# Nanobody substitutions against peptide-methionine (R)-S-oxide reductase

Target, peptide-methionine (R)-S-oxide reductase: MTDTKTERQLTPEQYRVLRERGTERPGSSPLNHEKRPGEFECAGCGAELFDAHTKFESGTGWPSFWDTKPGAVTTTTDTSHGMVRTEFNCAKCGGHLGHVFNDGPGPTGLRYCTNGCALDFKPAAK

Starting nanobody, numbered sequentially along the chain: QVQLQESGGGLVQAGGSLRLSCAASGNISSYNLAGWYRQAPGKEREFVASINRGGSTLYADSVKGRFTISRDNAKNTVYLQMNSLKPEDTAVYYCAVIRFSTRVPGGSEVYWGQGTQVTVSS

The two are predicted to dock like this:
């Protein structure tokens, strides 16, 4: 059970995604179009999750990354929706972030398909 | 199902250039990504370069500044311009196209070419 005194204030949609394993509607996050250098952090706890250089345009309507910060996420098996998928979560707070697939375009071969509302973007200085 | 055919490989001296082509049998603009991968003898296949539907590119560190991926949707063809070739670039080069699911985060359709040999002599 999550310790409530470490929980950030979350919007209802952020809570549904991070804590109830919901999926935001595709196209709904402005982070789909975020291209500036910087870092993506967990909206639930502020842990660094992705460097912006790993972000790529997948055309799916969900922010997509080909790699994480080392140790930033954990994975579990998800059998919902009649599929077997790999869910990934923030390693610090356990918040649901999305699903990872082995069809990515970069050196890892991975695609982290991520709910944008679960992320805060921190642009690089200047 | 789309079929992919690579061409343009061959033997080239170190420092030289080659241009690979990947001709698709169908509408390549319907895929979210197109890319090039390579496999040297005794090694696992590795990523070289990709280009998305909007034209954004990604490169392996080992080829940045030397290789350029591009796409011509009218010709249903993906290209890899390879400059300043080194012996370690010797490999079979494969092209691939990928379509991602958009209804729920899910799988993909991936189609591979049969590969073209690139050999760089010192």
């Amino acid at each position: 059970m999550t310790d409530t005194k470490t929980e950030r204030q979350l919007t209802p949609e952020q809570y549904r995604v991070l804590r109830e394993r919901g999926t935001e509607r595709p196209g709904s996050s402005p982070l789909n179009h975020e291209k500036r250098p910087g870092e993506f952090e967990c909206a639930g706890c502020g842990a660094e999750l992705f460097d912006a250089h790993t972000k790529f345009e997948s055309g799916t309507g969900w922010p997509s990354f080909w790699d994480t910060k080392p140790g930033a996420v954990t994975t579990t098996t998800d059998t919902s929706h009649g599929m077997v998928r790999t869910e990934f979560n923030c390693a610090k707070c356990g918040g649901h972030l999305g699903h990872v697939f082995n069809d990515g375009p970069g050196p890892t071969g991975l695609r982290y398909c991520t709910n944008g509302c679960a992320l805060d973007f921190k642009p690089a200085a200047k | 199902q789309v079929q992919l055919q690579e061409s343009g490989g061959g033997l080239v001296q170190a420092g030289g250039s080659l241009r690979l082509s990947c001709a698709a049998s169908g509408n390549i603009s319907s895929y979210n990504l197109a890319g090039w991968y390579r496999q040297a003898p005794g090694k696992e296949r590795e990523f070289v370069a990709s280009i998305n539907r909007g034209g954004s590119t990604l490169y392996a560190d080992s080829v940045k500044g030397r290789f350029t991926i591009s796409r011509d949707n009218a010709k249903n063809t993906v290209y890899l311009q390879m400059n300043s070739l080194k012996p370690e670039d010797t490999a079979v080069y494969y092209c691939a196209v990928i379509r991602f699911s958009t209804r729920v985060p899910g799988g993909s359709e991936v189609y591979w070419g049969q590969g073209t040999q690139v050999t760089v002599s010192s």

All structures and binding effects described here are computed predictions, not measurements.

## The CDR3 loop

For the Pro105→Met variant in trial 1, the interface with the target is predicted to bind better. The binder's proline packs against target Thr23, Trp62 and Cys113. Methionine keeps the last two, trades Thr23 for Gly98 and retains a backbone hydrogen bond to target Arg85. Its flexible, nonpolar side chain plausibly suits an enzyme whose substrate is oxidized methionine. This variant becomes the baseline.

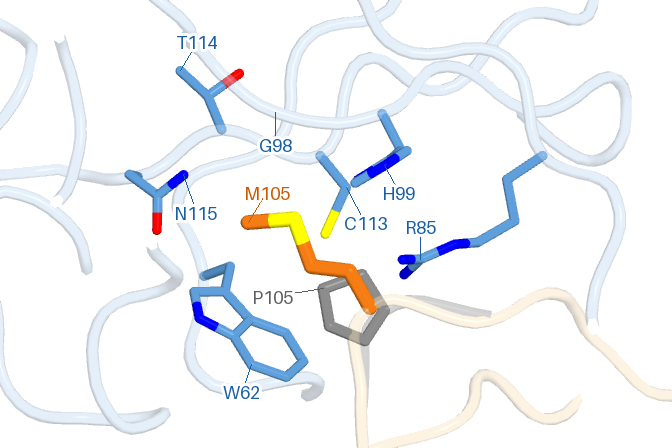
Pro105→Met near target Trp62, Arg85 and Cys113, with the old side chain gray, the new one orange and target residues blue. These views use one predicted model apiece and draw its polar contacts as dashes; the text follows the consensus of the predictions, so the two can differ.

Once Gly107→Leu is made in CDR3 in trial 2, the predicted interaction is undermined. The glycine backbone hydrogen-bonds to target Arg111, whereas leucine loses that bond and rests against target Met83. The added side chain may disturb the local shape of the loop. Gly107 stays.

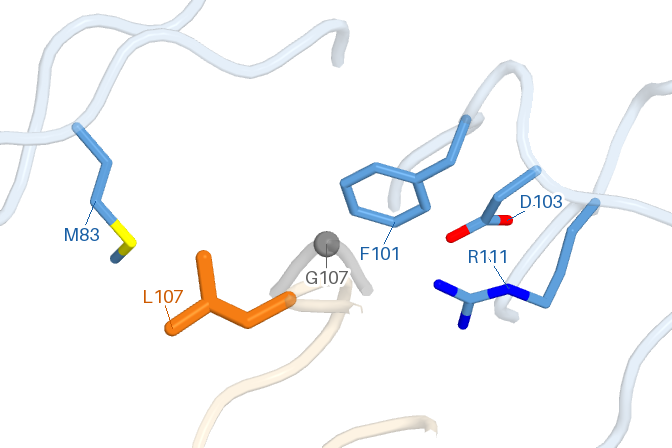
Gly107→Leu with target Met83, Phe101, Asp103 and Arg111.

Trial 3 combines Phe100→Met and Gly106→Ala, and the computed verdict is unfavorable. The binder's Phe100 lies against target Ser58, Thr60, Asp103 and Arg111, and methionine keeps all but Asp103. Ala106 preserves glycine's backbone bond to Arg111, while binder Ser108 gains a backbone bond to Asp103. Losing the broad aromatic face may matter, but the two effects cannot be separated. Neither substitution is kept.

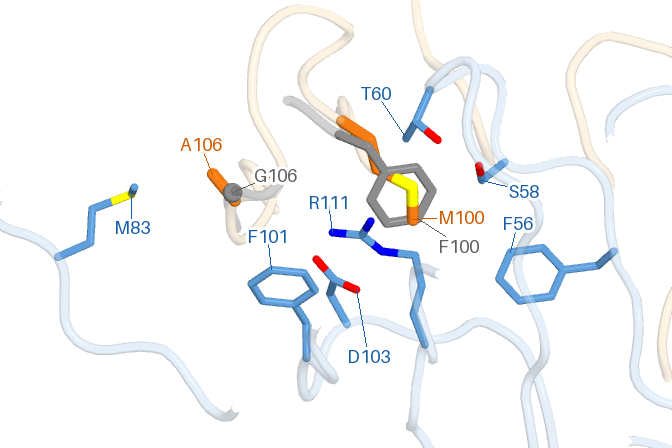
Phe100→Met and Gly106→Ala with target Ser58, Thr60, Asp103 and Arg111.

In trial 4, Thr102→Phe in the binder weakens predicted binding. Threonine sits against target Thr60, but the larger ring only grazes Thr60 and Trp62, suggesting that it finds no snug place there. Binder Leu58 picks up a contact with target Trp66, yet the baseline remains ahead.

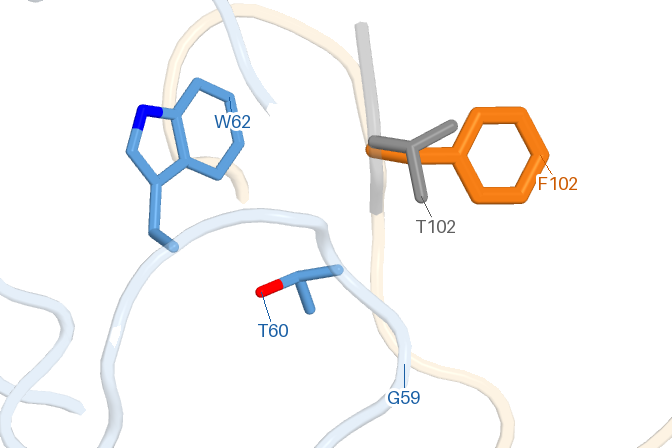
Thr102→Phe beside target Gly59, Thr60 and Trp62.

## CDR2 and target Glu57

With Asn52→Ala in trial 5, predicted binding is greatly improved. The binder's asparagine only brushes target Glu57, while alanine packs against it. Binder Ser56 and the backbone of binder Gly54 also form new hydrogen bonds to Glu57. The smaller side chain probably lets CDR2 settle around the glutamate. The baseline now carries Met105 and Ala52.

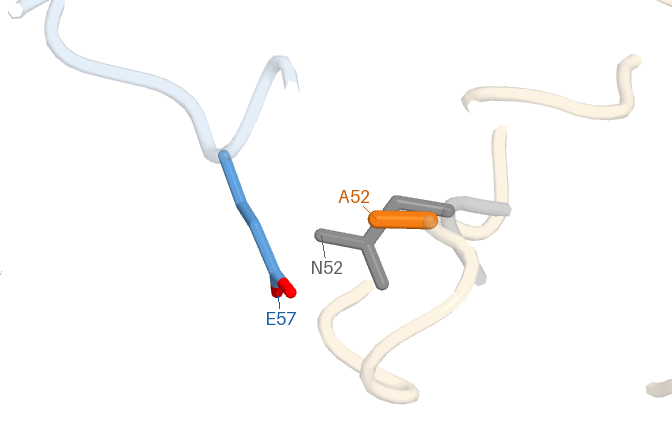
Asn52→Ala beside target Glu57.

For the Ser56→Thr variant in trial 6, the modelled interface binds worse. Both side chains hydrogen-bond to target Glu57, and binder Leu58 gains a contact with target Trp66. These contacts do not explain the decline. Ser56 is retained.

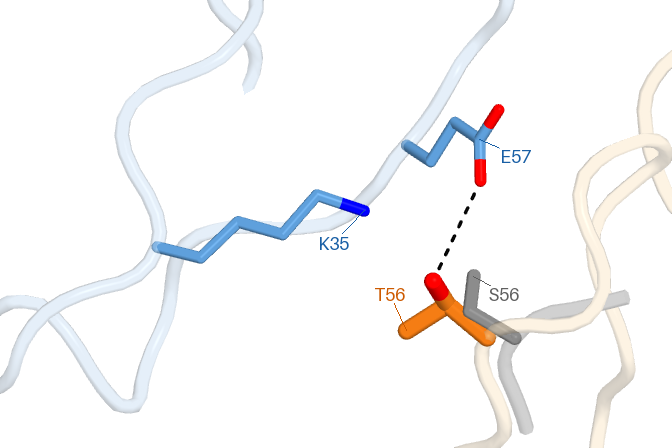
Ser56→Thr with target Lys35 and Glu57.

## CDR3 and CDR2 along the target loops

Once Ile98→Trp and Gly107→Ser are made in trial 7, the computed interaction is weakened. The binder's isoleucine has little contact with target Asp103, whereas tryptophan hydrogen-bonds to its backbone and packs against target Pro105. Ser107, like glycine in this baseline, only skims target Phe101, Asp103 and Arg111.

Binder Phe47 gains contact with target Pro107, and binder Ser108 a backbone bond to Asp103. However, binder Gly54, Leu58 and Phe100 lose their contacts with target Glu57, Pro105 and Asp103, respectively. The rearrangement seems to cost more than it returns, and the pair is dropped.

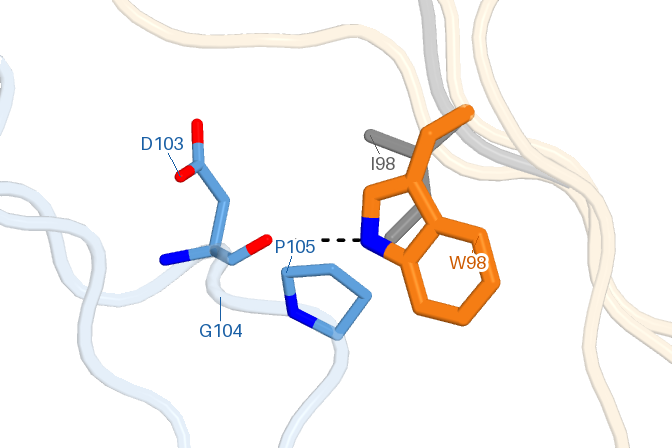
Ile98→Trp with target Asp103, Gly104 and Pro105.

For Ala52→Val with Thr102→Glu in trial 8, the predicted verdict is unfavorable. Valine loses alanine's close fit against target Glu57, and the hydrogen bonds to it from binder Gly54 and Ser56 disappear. Glu102 exchanges threonine's packing on target Thr60 for glancing contacts, and binder Gly106 loses its bond to target Arg111.

New contacts from binder Phe47 and Ser50 to target Pro107 and Pro105 do not compensate. The result fits a preference for a small residue at binder position 52, although either substitution could be responsible. The baseline is unchanged.

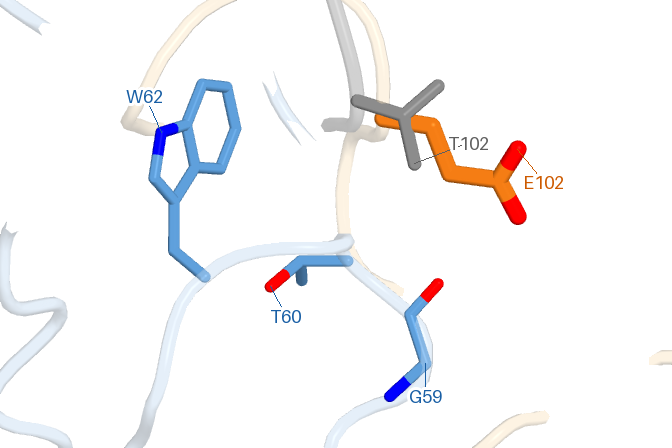
Thr102→Glu near target Gly59, Thr60 and Trp62.

## CDR3 and the surface around target Trp62

In trial 9, Met105→Thr in the binder lowers predicted affinity. In the current baseline, methionine nestles among target Thr23, Trp62, Gly98, Cys113, Thr114 and Asn115, with its backbone bonded to Arg85. Threonine packs only against target Met83, and binder Val104 leaves Met83 and takes over the Arg85 bond. The loop appears to slip, perhaps because a short, branched side chain cannot fill the pocket. Met105 stays.

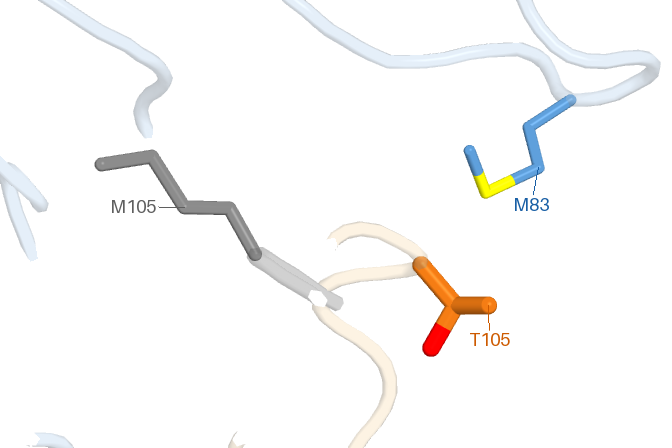
Met105→Thr near target Met83, with the old binder laid onto the new pose.

If Met105→Trp and Gly106→Trp were adopted together, as tested in trial 10, binding would be expected to suffer severely. Trp105 gives up methionine's pocket and Arg85 bond for contact with target Met83. Trp106 loses glycine's bond to target Arg111 and hardly reaches Met83. Two adjacent bulky rings probably keep the loop from seating, and neither is kept.

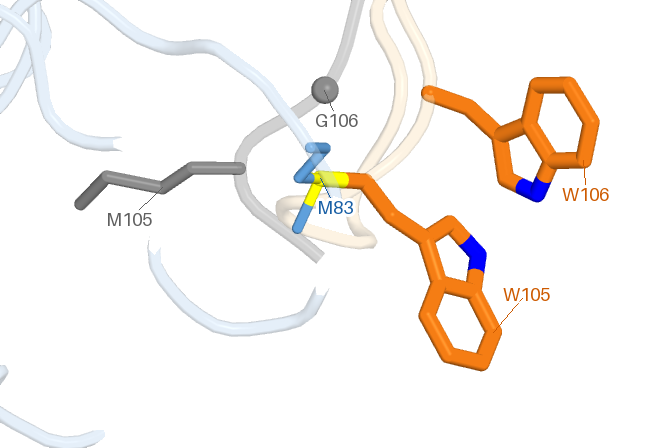
Met105→Trp and Gly106→Trp near target Met83, with the old binder laid onto the new pose.

For the variant with Ile98→Asp and Phe100→Met in trial 11, the interface is predicted to bind far worse. No reliable bound arrangement emerges, so new contacts cannot be assigned. In the baseline, binder Ile98 and Phe100 both border target Asp103. An aspartate might repel that residue while methionine removes aromatic packing, but this is conjecture. The baseline stands.

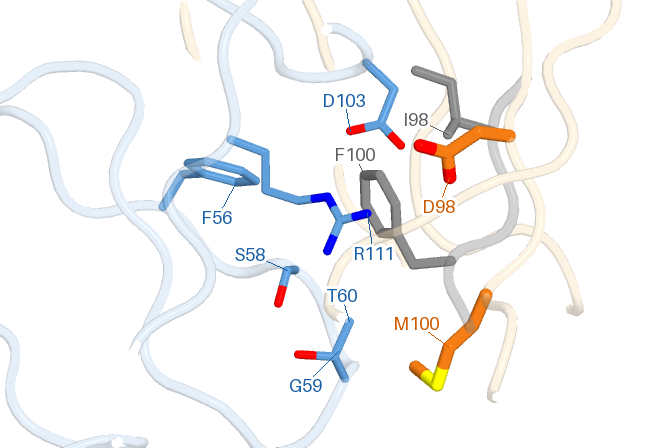
Ile98→Asp and Phe100→Met, laid onto the earlier design's pose, with target Ser58, Thr60, Asp103 and Arg111.

Once Met105→Leu is made in trial 12, the modelled interaction is undermined. Leucine lies against target His81 instead of entering the pocket, and the backbone bonds from binder positions 105 and 106 to target Arg85 and Arg111 are lost. Leucine resembles methionine in size and hydrophobicity, so the pocket may depend on an unbranched shape or on the sulfur. Methionine is retained.

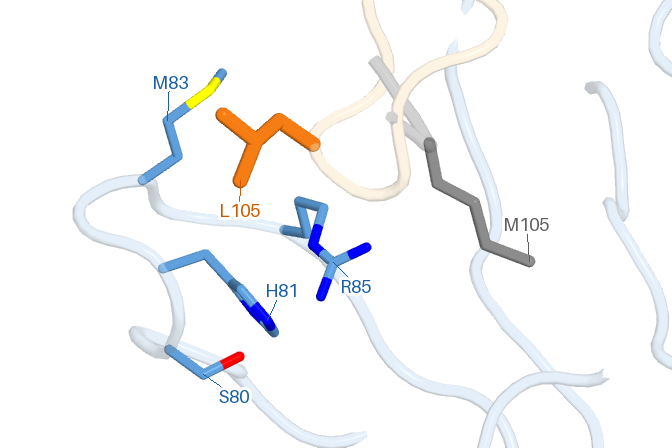
Met105→Leu near target His81, Met83 and Arg85, with the old binder laid onto the new pose.

Looking at Met105→Trp alone in trial 13, the computed verdict is unfavorable. As with threonine, the side chain leaves the pocket for target Met83, and binder Val104 assumes the bond to target Arg85. The indole ring is probably too large for the site. The loss is smaller than in trial 10, suggesting that Gly106→Trp adds a cost of its own there. The baseline keeps Met105.

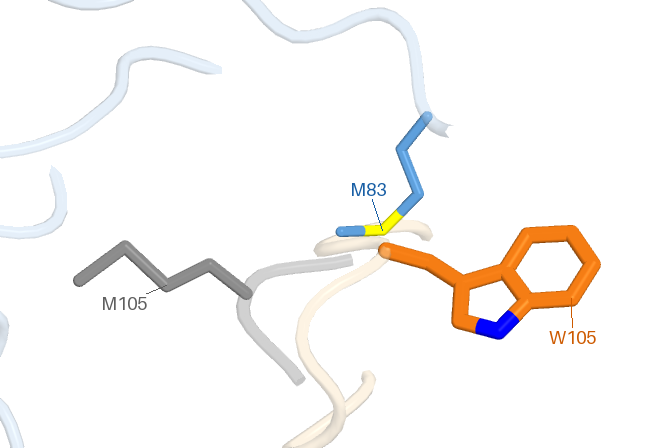
Met105→Trp near target Met83, with the old binder laid onto the new pose.

## CDR2 and CDR3 near target Glu57 and Met83

In trial 14, Gly55→Asn in the binder's CDR2 weakens predicted binding. Glycine touches target Glu57 only lightly, and asparagine makes no consistent target contact. Neighboring Gly54 loses its backbone bond to Glu57, so Gly55 may serve mainly to shape the turn. It is left in place.

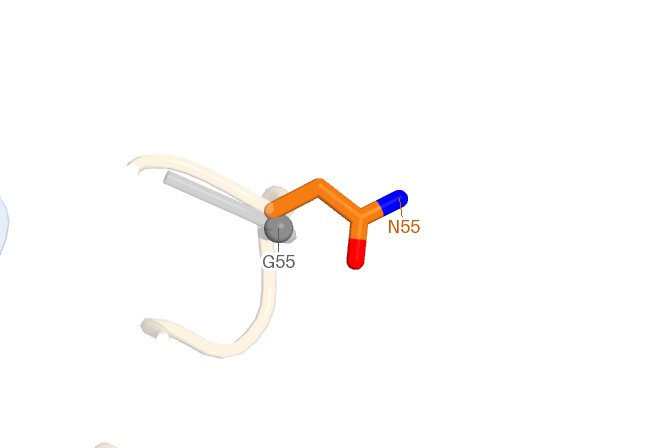
Gly55→Asn, with no target residue close enough to be drawn.

If Val104→Arg and Gly106→Leu were adopted in CDR3, as tested in trial 15, predicted binding would be badly compromised. Valine packs against target Met83, whereas arginine only grazes Trp62, His81 and Met83. Leu106 keeps the backbone bond to target Arg111 and adds contact with Met83, and binder Ser108 gains a backbone bond to target Asp103. A charge at a nonpolar contact and crowding at position 106 are both plausible causes. Neither substitution is carried forward.

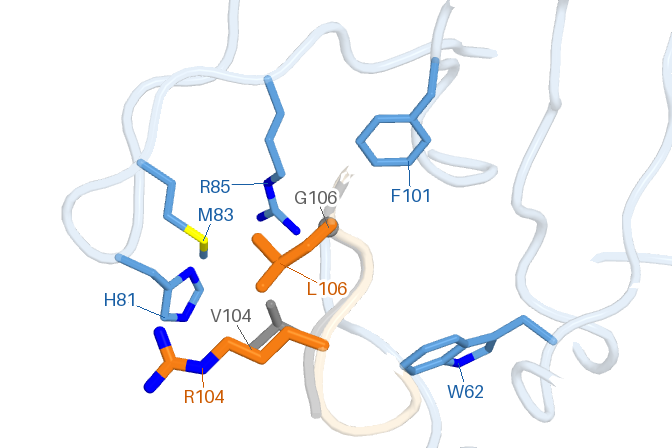
Val104→Arg and Gly106→Leu with target Trp62, His81, Met83 and Arg85.

For the Ser56→Lys variant in trial 16, the interface is expected to bind much worse. Although lysine could in principle pair with target Glu57, it loses serine's hydrogen bond there and bonds to the backbone of target Lys55 instead. Binder Phe47 gains contact with target Pro107. Together with the threonine result, this suggests that a compact, unbranched donor fits best. Ser56 remains.

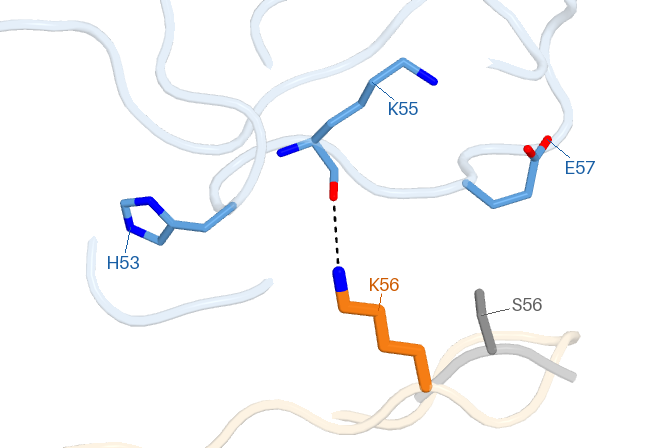
Ser56→Lys with target His53, Lys55 and Glu57.

## CDR1 and CDR3 near target Phe56 and Asp103

Once Leu33→Trp in CDR1 and Ser108→Gly in CDR3 are made in trial 17, the predicted interaction is strengthened. Tryptophan keeps leucine's contact with target Pro105, adds packing against target Phe56 and hydrogen-bonds to the backbone of target Glu57. Gly108 replaces serine's packing and side-chain bond to target Asp103 with a backbone bond.

Binder Phe47 gains contact with target Pro107, and binder Ser50 packs against target Pro105 and bonds to its backbone. Meanwhile, binder Ala52, Gly54 and Ser56 lose their contacts with Glu57. An indole offers both a broad nonpolar face and a hydrogen-bond donor, which may offset those losses, but neither substitution is tested alone. Both enter the baseline.

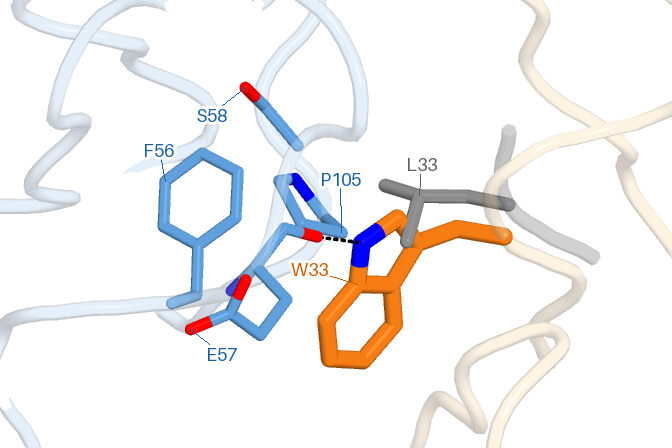
Leu33→Trp with target Phe56, Glu57, Ser58 and Pro105.

## The complex

The best design overall carries Leu33→Trp, Asn52→Ala, Pro105→Met and Ser108→Gly. It is predicted to bind far better than the starting nanobody, and its interface is modelled with confidence.

Best design: QVQLQESGGGLVQAGGSLRLSCAASGNISSYNWAGWYRQAPGKEREFVASIARGGSTLYADSVKGRFTISRDNAKNTVYLQMNSLKPEDTAVYYCAVIRFSTRVMGGGEVYWGQGTQVTVSS

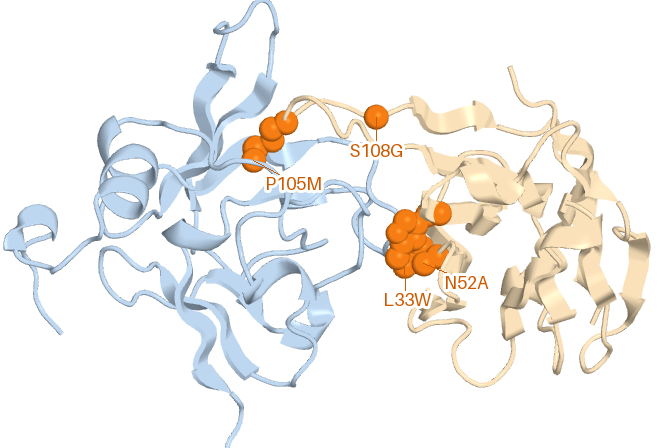
The whole final complex, with the target pale blue, the binder pale orange and side chains that differ from the start as orange spheres.

## What the target wants from a binder

The predictions favor methionine at binder position 105, where in the best design it packs against target Trp62, Gly98, His99, Phe101 and Cys113. Proline does less well, and threonine, leucine and tryptophan all leave this pocket. Backbone bonds from binder Met105, Gly106 and Gly108 to target Arg85, Arg111 and Asp103, respectively, hold the loop in place.

Aromatic and other nonpolar side chains cover the neighboring target loops. Binder Phe100 spans target Phe56, Ser58, Thr60, Asp103 and Arg111, while binder Trp33 bridges target Phe56 and Pro105. Binder Phe47, Ser50, Leu58 and Ile98 also gather around that proline, and binder Asn32 and Trp33 hydrogen-bond to the backbone of target Ser58 and Glu57.

In CDR2, the predictions favor small residues: Ala52, Gly55 and Ser56. Those preferences come from designs in which this loop grips target Glu57, and the best design gives up that grip.

The predictions argue against enlarging binder Gly106, Gly107 or Thr102, replacing Phe100 with methionine, or placing charges at binder positions 56, 98, 102 and 104. Much of that evidence comes from paired substitutions and is correspondingly less certain. Across the trials, added contacts generally fail to improve predicted binding when the pocket methionine or its neighboring backbone bonds are displaced.